The surface the binder covers is a patchwork of helices, strands and loops, where hydrophobic side chains lie among charged ones. It belongs to a DUF177 domain-containing protein from a Flavobacteriales bacterium, and the sequence used may be just one domain of that protein.

The target sequence is: MPIRSEHTIAFSGLKDGRHDFHYAVGAPFFQDRSDEEVHDADLRVTVELDKSPSMLVTLIHVSGTVQVDCDHCNTPLDFPLEGDQRQIFRFTGQDPNGDDEEIVGLDPHAHEVDLGHYIYECVRLALPIRRVHAPGQCDPEVELSDEPASPNEDTDAPDPRWKALEALKDQRS

The starting design, a 73-residue helical minibinder, is: NLLDEIDALFEALRGARRPNDSERNYYERLPRDFEIRFKFLRRRRNRGKIEEFFREEIEALRELLEQIERRNQ

Predicted starting complex, target first:
Amino acid sequence: MPIRSEHTIAFSGLKDGRHDFHYAVGAPFFQDRSDEEVHDADLRVTVELDKSPSMLVTLIHVSGTVQVDCDHCNTPLDFPLEGDQRQIFRFTGQDPNGDDEEIVGLDPHAHEVDLGHYIYECVRLALPIRRVHAPGQCDPEVELSDEPASPNEDTDAPDPRWKALEALKDQRS
Amino acid sequence: NLLDEIDALFEALRGARRPNDSERNYYERLPRDFEIRFKFLRRRRNRGKIEEFFREEIEALRELLEQIERRNQ
């Protein structure tokens, strides 16, 4: 038998209208997605699903904490987060909107929808890129380096890792 | 433009004196983390949310650079 995601909603037997679903999200969720930054999590997820003949409208809400590394002292940080995200599934079988990926197509004969990716996206968007302890809460034994992160005088050449990002900068953010 | 401001701050952080190991690790992963975050943000039609993200990152980078500069005074 195929392994089902625990964040899949079997909607075909539901009446039209609103339905609520609740999930607990912990470390296995991030391990299954090979997330290298989230080491642990204690998150509550609620999904409000509004079923109609033509679409599912879902509102995803996440709240709780994730454990990451502090970007100042490199020790564990329990980071509080809260986020929400809307995702719409239309029963057309095709993605009807190339400019707005909030709306995706769903097979008209589908019986269930997997929300795992959208929950993950909601969590990652709720995390800032730089995560640090509150002032005064970092490990006081953080050591200083005498060397810069990269020598400024030694290179006019772009950082090779930055070259990959330059293509994204041309996509109009 | 917000991307030009990020590029300037990224280069200033690259040349910063005496970052700690965590600050260096942040600098080294920043291009990858920015790529991942931008991929998710492209799913949004609201241009304001993309601009909010970039402004938040600009402020985080400025704060980090100021902390390093103060520490080195």

Every structure and outcome here comes from computation, and none from experiment. Each trial makes one or more replacements in the current lead, the best binder design so far, and is judged against it.

The first trial is Tyr26Val, in the binder's second helix. The starting design has no reliable placement on the target, so the tyrosine has no known partners. By the model's reckoning, the variant is about as good a binder as the current lead. Its placement is just as uncertain, and tyrosine stays.

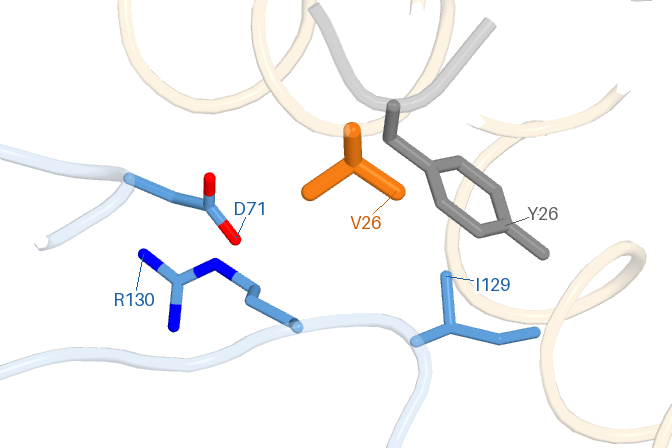
Tyr26Val near target Asp71, Ile129 and Arg130, with the old binder laid onto the new pose, the old side chain gray, the new one orange and target residues blue. Dashes in these pictures mark polar contacts in a single prediction; some don't hold up in repeat predictions, and the text doesn't count them.

Asp7Leu changes a first-helix residue, again with no assignable contacts. In simulations of the complex, the variant is predicted to bind more favorably, and it becomes the current lead. The binder now settles into a definite pose, with Leu7 against the target's Leu165 and Glu166. Probably leucine offers a hydrophobic contact where aspartate would have brought its charge close to a glutamate.

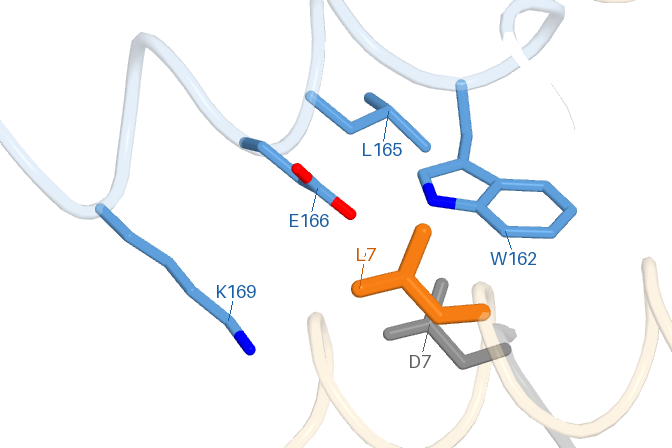
Asp7Leu with target Trp162, Leu165, Glu166 and Lys169.

Ala16Trp falls in the loop after the first helix, where the alanine just grazes the target's Ala149. For this variant, we'd expect weaker binding than the current lead's. The pose becomes uncertain, and alanine stays. The loop may not accommodate so large a ring, but the contacts don't settle the cause.

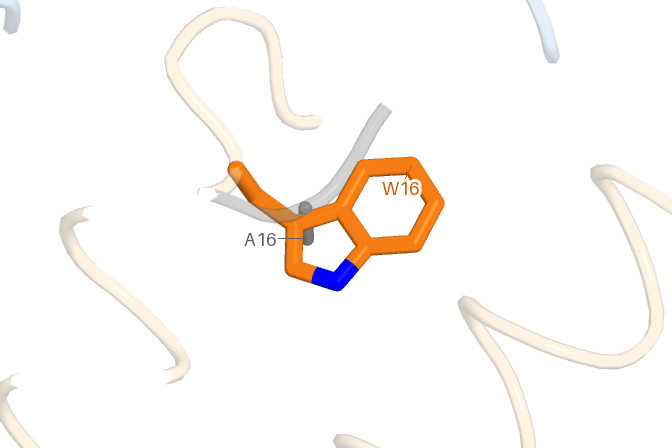
Ala16Trp, with no target residue close enough to draw.

Glu57Lys reverses a charge in the third helix, where the glutamate rests against the target's Ile129. The variant is predicted to perform worse than the current lead and is dropped. It has no dependable pose. Ile129 is followed by Arg130 and Arg131, so another positive charge may be unwelcome here.

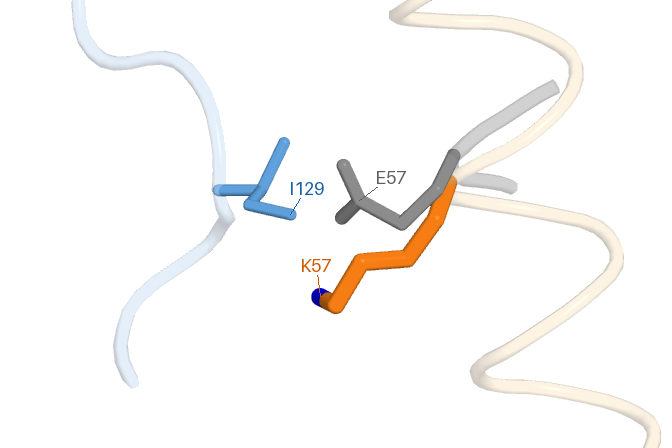
Glu57Lys with target Ile129.

Leu3Val and Phe10Leu come together in the first helix. Leu3 touches the target's Lys169, and Phe10 its Trp162 and Leu165. By the model's reckoning, the pair is about as good as the current lead, which stands. Val3 keeps Lys169 and adds Leu165, while Leu10 keeps only Trp162. Binder Ile6, Leu30 and Phe34 also move onto this hydrophobic patch as other contacts lapse, so gains and losses may cancel.

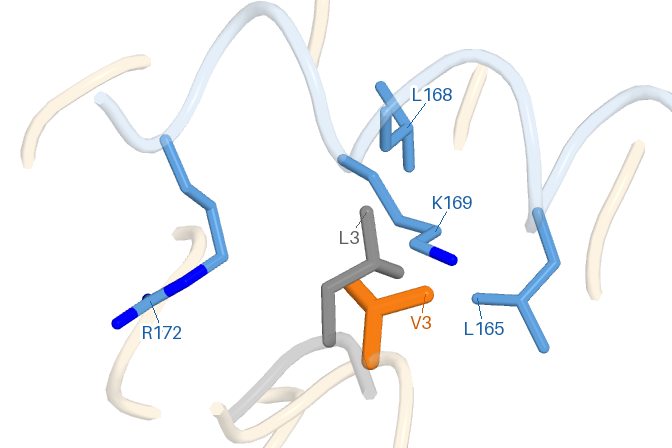
Leu3Val with target Leu165, Leu168, Lys169 and Arg172.

Ser22Val and Arg29Phe both alter the second helix. Ser22 lies along the target's Asp71 to Asn74, hydrogen bonding to the backbone there. Arg29 forms salt bridges with target Glu37 and Asp71 and a hydrogen bond to the Ile129 backbone. In simulations, the variant is predicted to bind less favorably, and it is set aside. Its pose is unresolved. Neither new side chain can make those polar bonds, though we can't tell which replacement costs more.

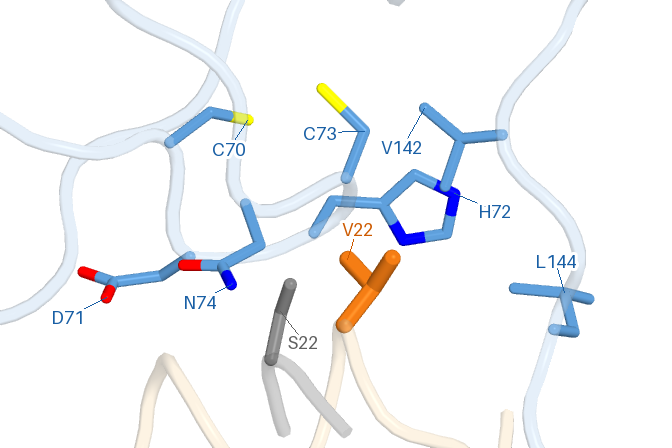
Ser22Val laid onto the earlier design's pose, with target Cys70 to Asn74, Val142 and Leu144.

Asn20Thr is paired with Ala60His. Asn20, in the loop before the second helix, hydrogen bonds to the backbone of target His72, while Ala60, in the third helix, has no steady partner. We'd expect this variant to bind far more strongly, and it becomes the current lead. The pose shifts. Thr20 hydrogen bonds to target Asp146 and lies against Glu147 and Pro148, while binder Asp4 trades Lys169 for Arg172 and Leu7 moves onto Leu168 and Lys169. His60 makes no steady contact. The new loop anchor is a plausible cause, but neither replacement is tested alone.

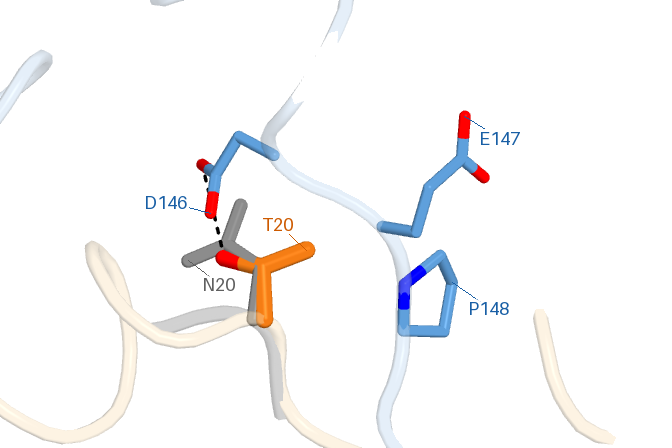
Asn20Thr with target Asp146, Glu147 and Pro148, the old binder laid onto the new pose.

Tyr26Arg returns to a second-helix tyrosine that now lies against the target's Asp71 and Arg130. The variant is predicted to perform on par with the current lead, so tyrosine stays. Arg26 keeps the Asp71 contact but brings its charge near Arg130, and with one neighbor of each sign there is probably little net gain.

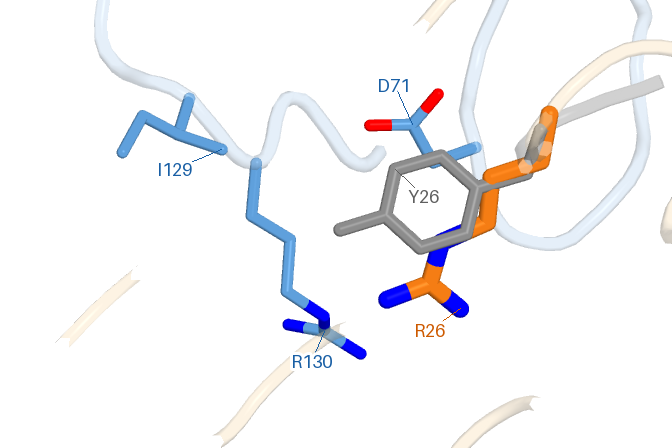
Tyr26Arg with target Asp71, Ile129 and Arg130.

Arg29Met and Arg44Lys replace two second-helix arginines. Arg29 still bridges the target's Glu37 and Asp71. Arg44 touches target Gln85, hydrogen bonds to Gln87 and the Arg86 backbone, and pairs with Glu121. By the model's reckoning, this is a far weaker binder, and it is discarded. No clear pose survives. Methionine has no charge, and lysine cannot reproduce arginine's spread of hydrogen bonds, so either could be responsible.

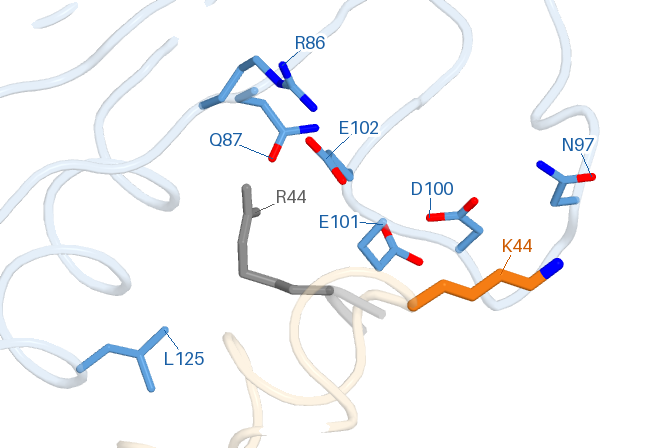
Arg44Lys laid onto the earlier design's pose, with target Arg86, Gln87, Asn97, Asp100 to Glu102 and Leu125.

Arg45Glu sits in the loop after the second helix, where the arginine forms a salt bridge with target Asp100. In simulations of the complex, its computed binding is less favorable than that of the current lead, which is kept. The bridge is gone, Glu45 lies near target Glu102, and binder Phe40 and Leu41 lose their respective contacts with Arg124 and Leu125. The acidic target loop most likely repels the glutamate.

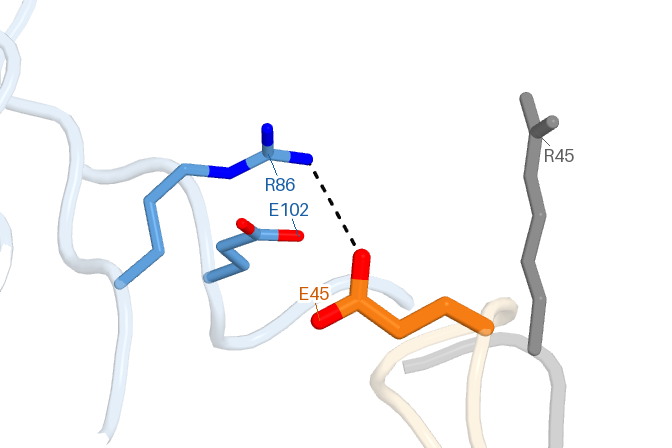
Arg45Glu with target Arg86 and Glu102, the old binder laid onto the new pose.

Leu7Ile comes with Arg37Gln. Leu7 touches the target's Leu168, Lys169 and Arg172, while Arg37, in the second helix, lies against its Leu125 and Ile129 and hydrogen bonds to the Leu127 backbone. We'd expect far weaker binding, and neither replacement is kept. The pose shifts, taking Ile7 to Trp162 and breaking the binder's salt bridges from Asp4 to Arg172 and Glu11 to Lys169. Gln37 still bonds to target backbone but leaves Leu125. Isoleucine's branching or glutamine's shorter, uncharged side chain could each be the cause.

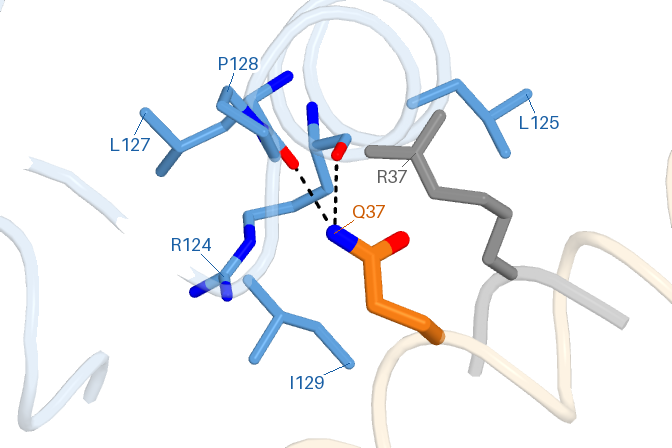
Arg37Gln with target Arg124, Leu125 and Leu127 to Ile129.

Glu35Ala shortens a second-helix side chain that touches the target's Ala164 and Leu168. The variant is predicted to perform better and becomes the current lead. Ala35 sits against Ala167 and Leu168, and binder His60 now reaches Arg130. A methyl group probably suits this nonpolar face better than a carboxylate with no charged partner.

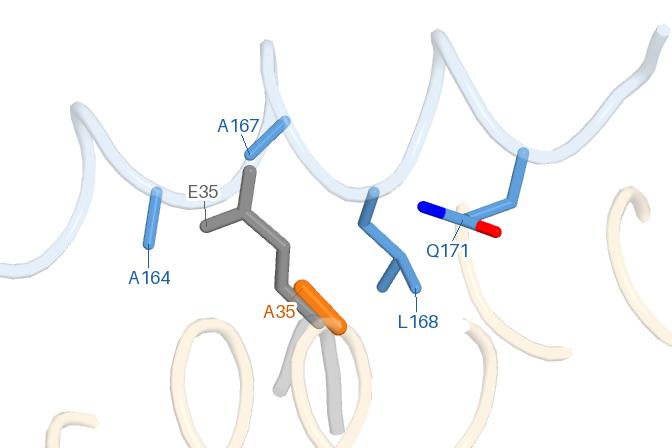
Glu35Ala with target Ala164, Ala167, Leu168 and Gln171.

Glu57Met revisits the third-helix glutamate beside target Ile129. By the model's reckoning, it makes a stronger binder, and it is carried forward. Met57 keeps that contact, while binder His60 gains Ile129, Arg37 gains Leu125 and Ser22 gains Cys73. With lysine predicted worse than glutamate and methionine better, the likely preference is for an uncharged, hydrophobic cover over the isoleucine.

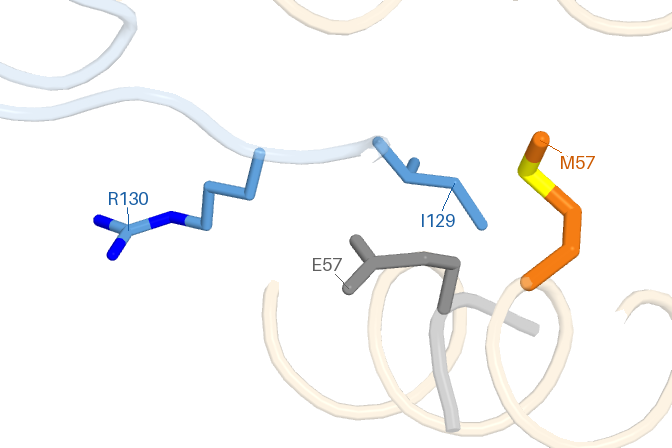
Glu57Met with target Ile129 and Arg130.

Tyr27Thr replaces a second-helix ring that rests on the target's Trp162. In simulations, the variant is predicted to bind far less favorably, so tyrosine stays. Thr27 hardly reaches the tryptophan, and binder Ser22 loses its Cys73 contact and side-chain bond to Asp146. Threonine seems too small to supply the broad contact that steadies this end of the helix.

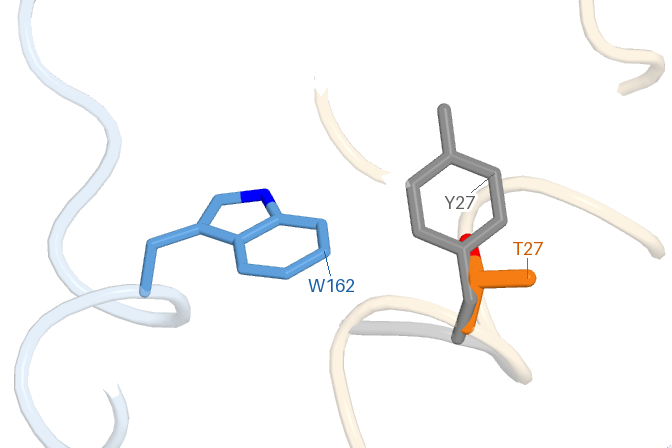
Tyr27Thr with target Trp162.

Arg37Lys changes the second-helix arginine that now hydrogen bonds to the backbone of target Arg124, Leu127 and Pro128 and touches Leu125 and Ile129. We'd expect binding on par with the current lead's, and arginine stays. Lys37 retains the Leu127 and Pro128 bonds and the Leu125 contact. A long, positive side chain that reaches those carbonyls appears to be enough.

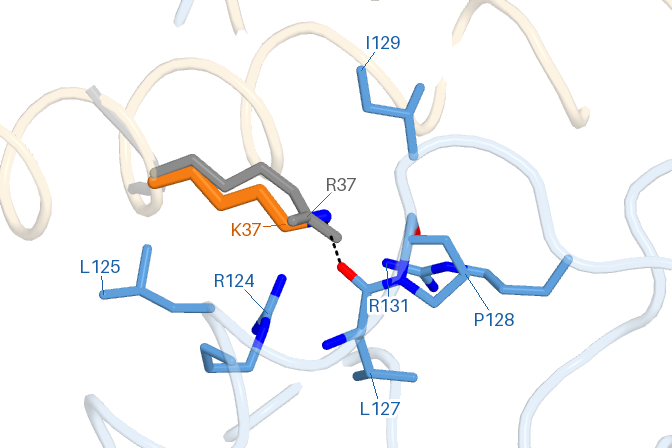
Arg37Lys with target Arg124, Leu125, Leu127 to Ile129 and Arg131.

Arg44Glu reverses the charge at the end of the second helix, where the arginine touches target Gln85, bonds to the Arg86 backbone and now pairs with Glu102. The variant is predicted to perform far worse and is dropped. Glu44 only brushes Glu101 and Glu102, with those earlier interactions gone. Glutamate cannot donate the hydrogen bond and is probably repelled by its acidic neighbors.

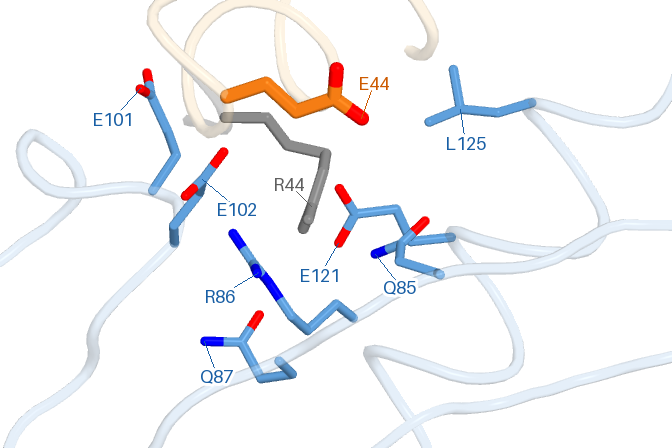
Arg44Glu with target Gln85 to Gln87, Glu101, Glu102, Glu121 and Leu125.

Ser22Ala removes a hydroxyl near the start of the second helix. The serine touches target Cys73 and hydrogen bonds to Asp146 through both side chain and backbone. By the model's reckoning, the variant is as good a binder as the current lead, which stands. Ala22 keeps the Cys73 contact and the backbone bond, suggesting that the hydroxyl is dispensable.

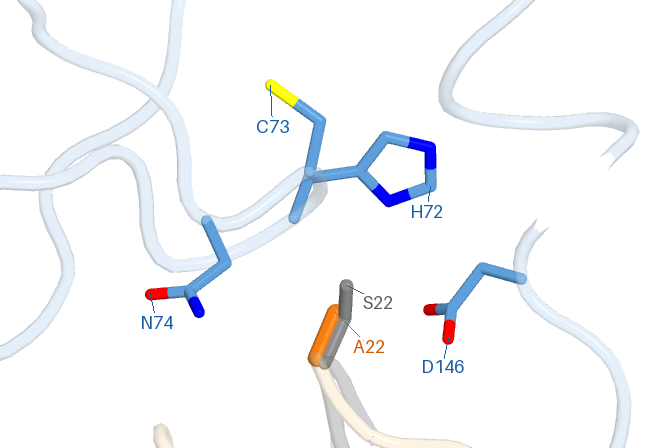
Ser22Ala with target His72, Cys73, Asn74 and Asp146.

The best design overall is the one reached with Glu57Met, which also carries Asp7Leu, Asn20Thr, Glu35Ala and Ala60His. It has a confidently modelled interface and is predicted to bind far better than the start.

Its sequence is: NLLDEILALFEALRGARRPTDSERNYYERLPRDFAIRFKFLRRRRNRGKIEEFFREMIEHLRELLEQIERRNQ

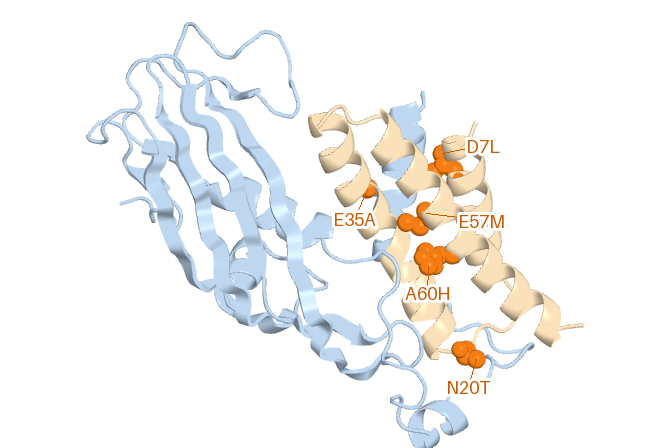
The final complex, with the target pale blue, the binder pale orange and side chains that differ from the start as orange spheres.

On the target helix running from Trp162 to Arg172, the predictions favor hydrophobic binder residues: leucine over aspartate at 7, a large ring at 27 and alanine over glutamate at 35. Binder Phe10, Pro31 and Phe34 fill out this patch, with salt bridges from Asp4, Glu11, Arg14 and Glu28 around it. Target Ile129 likewise favors methionine at binder position 57, and binder Phe40 and Leu41 cover Leu125.

The polar regions favor well-placed hydrogen-bond donors. Binder Thr20 holds the loop at target Asp146, though it arrived together with His60, and serine or alanine serves at 22. Position 37 takes arginine or lysine against the target backbone, while Arg44 meets the acidic loop at Glu102. Arg29, bridging target Glu37 and Asp71, looks worth keeping, although it was never replaced alone. The predictions disfavor glutamate at binder positions 44 and 45, lysine at 57, tryptophan at 16 and a small side chain such as threonine at 27.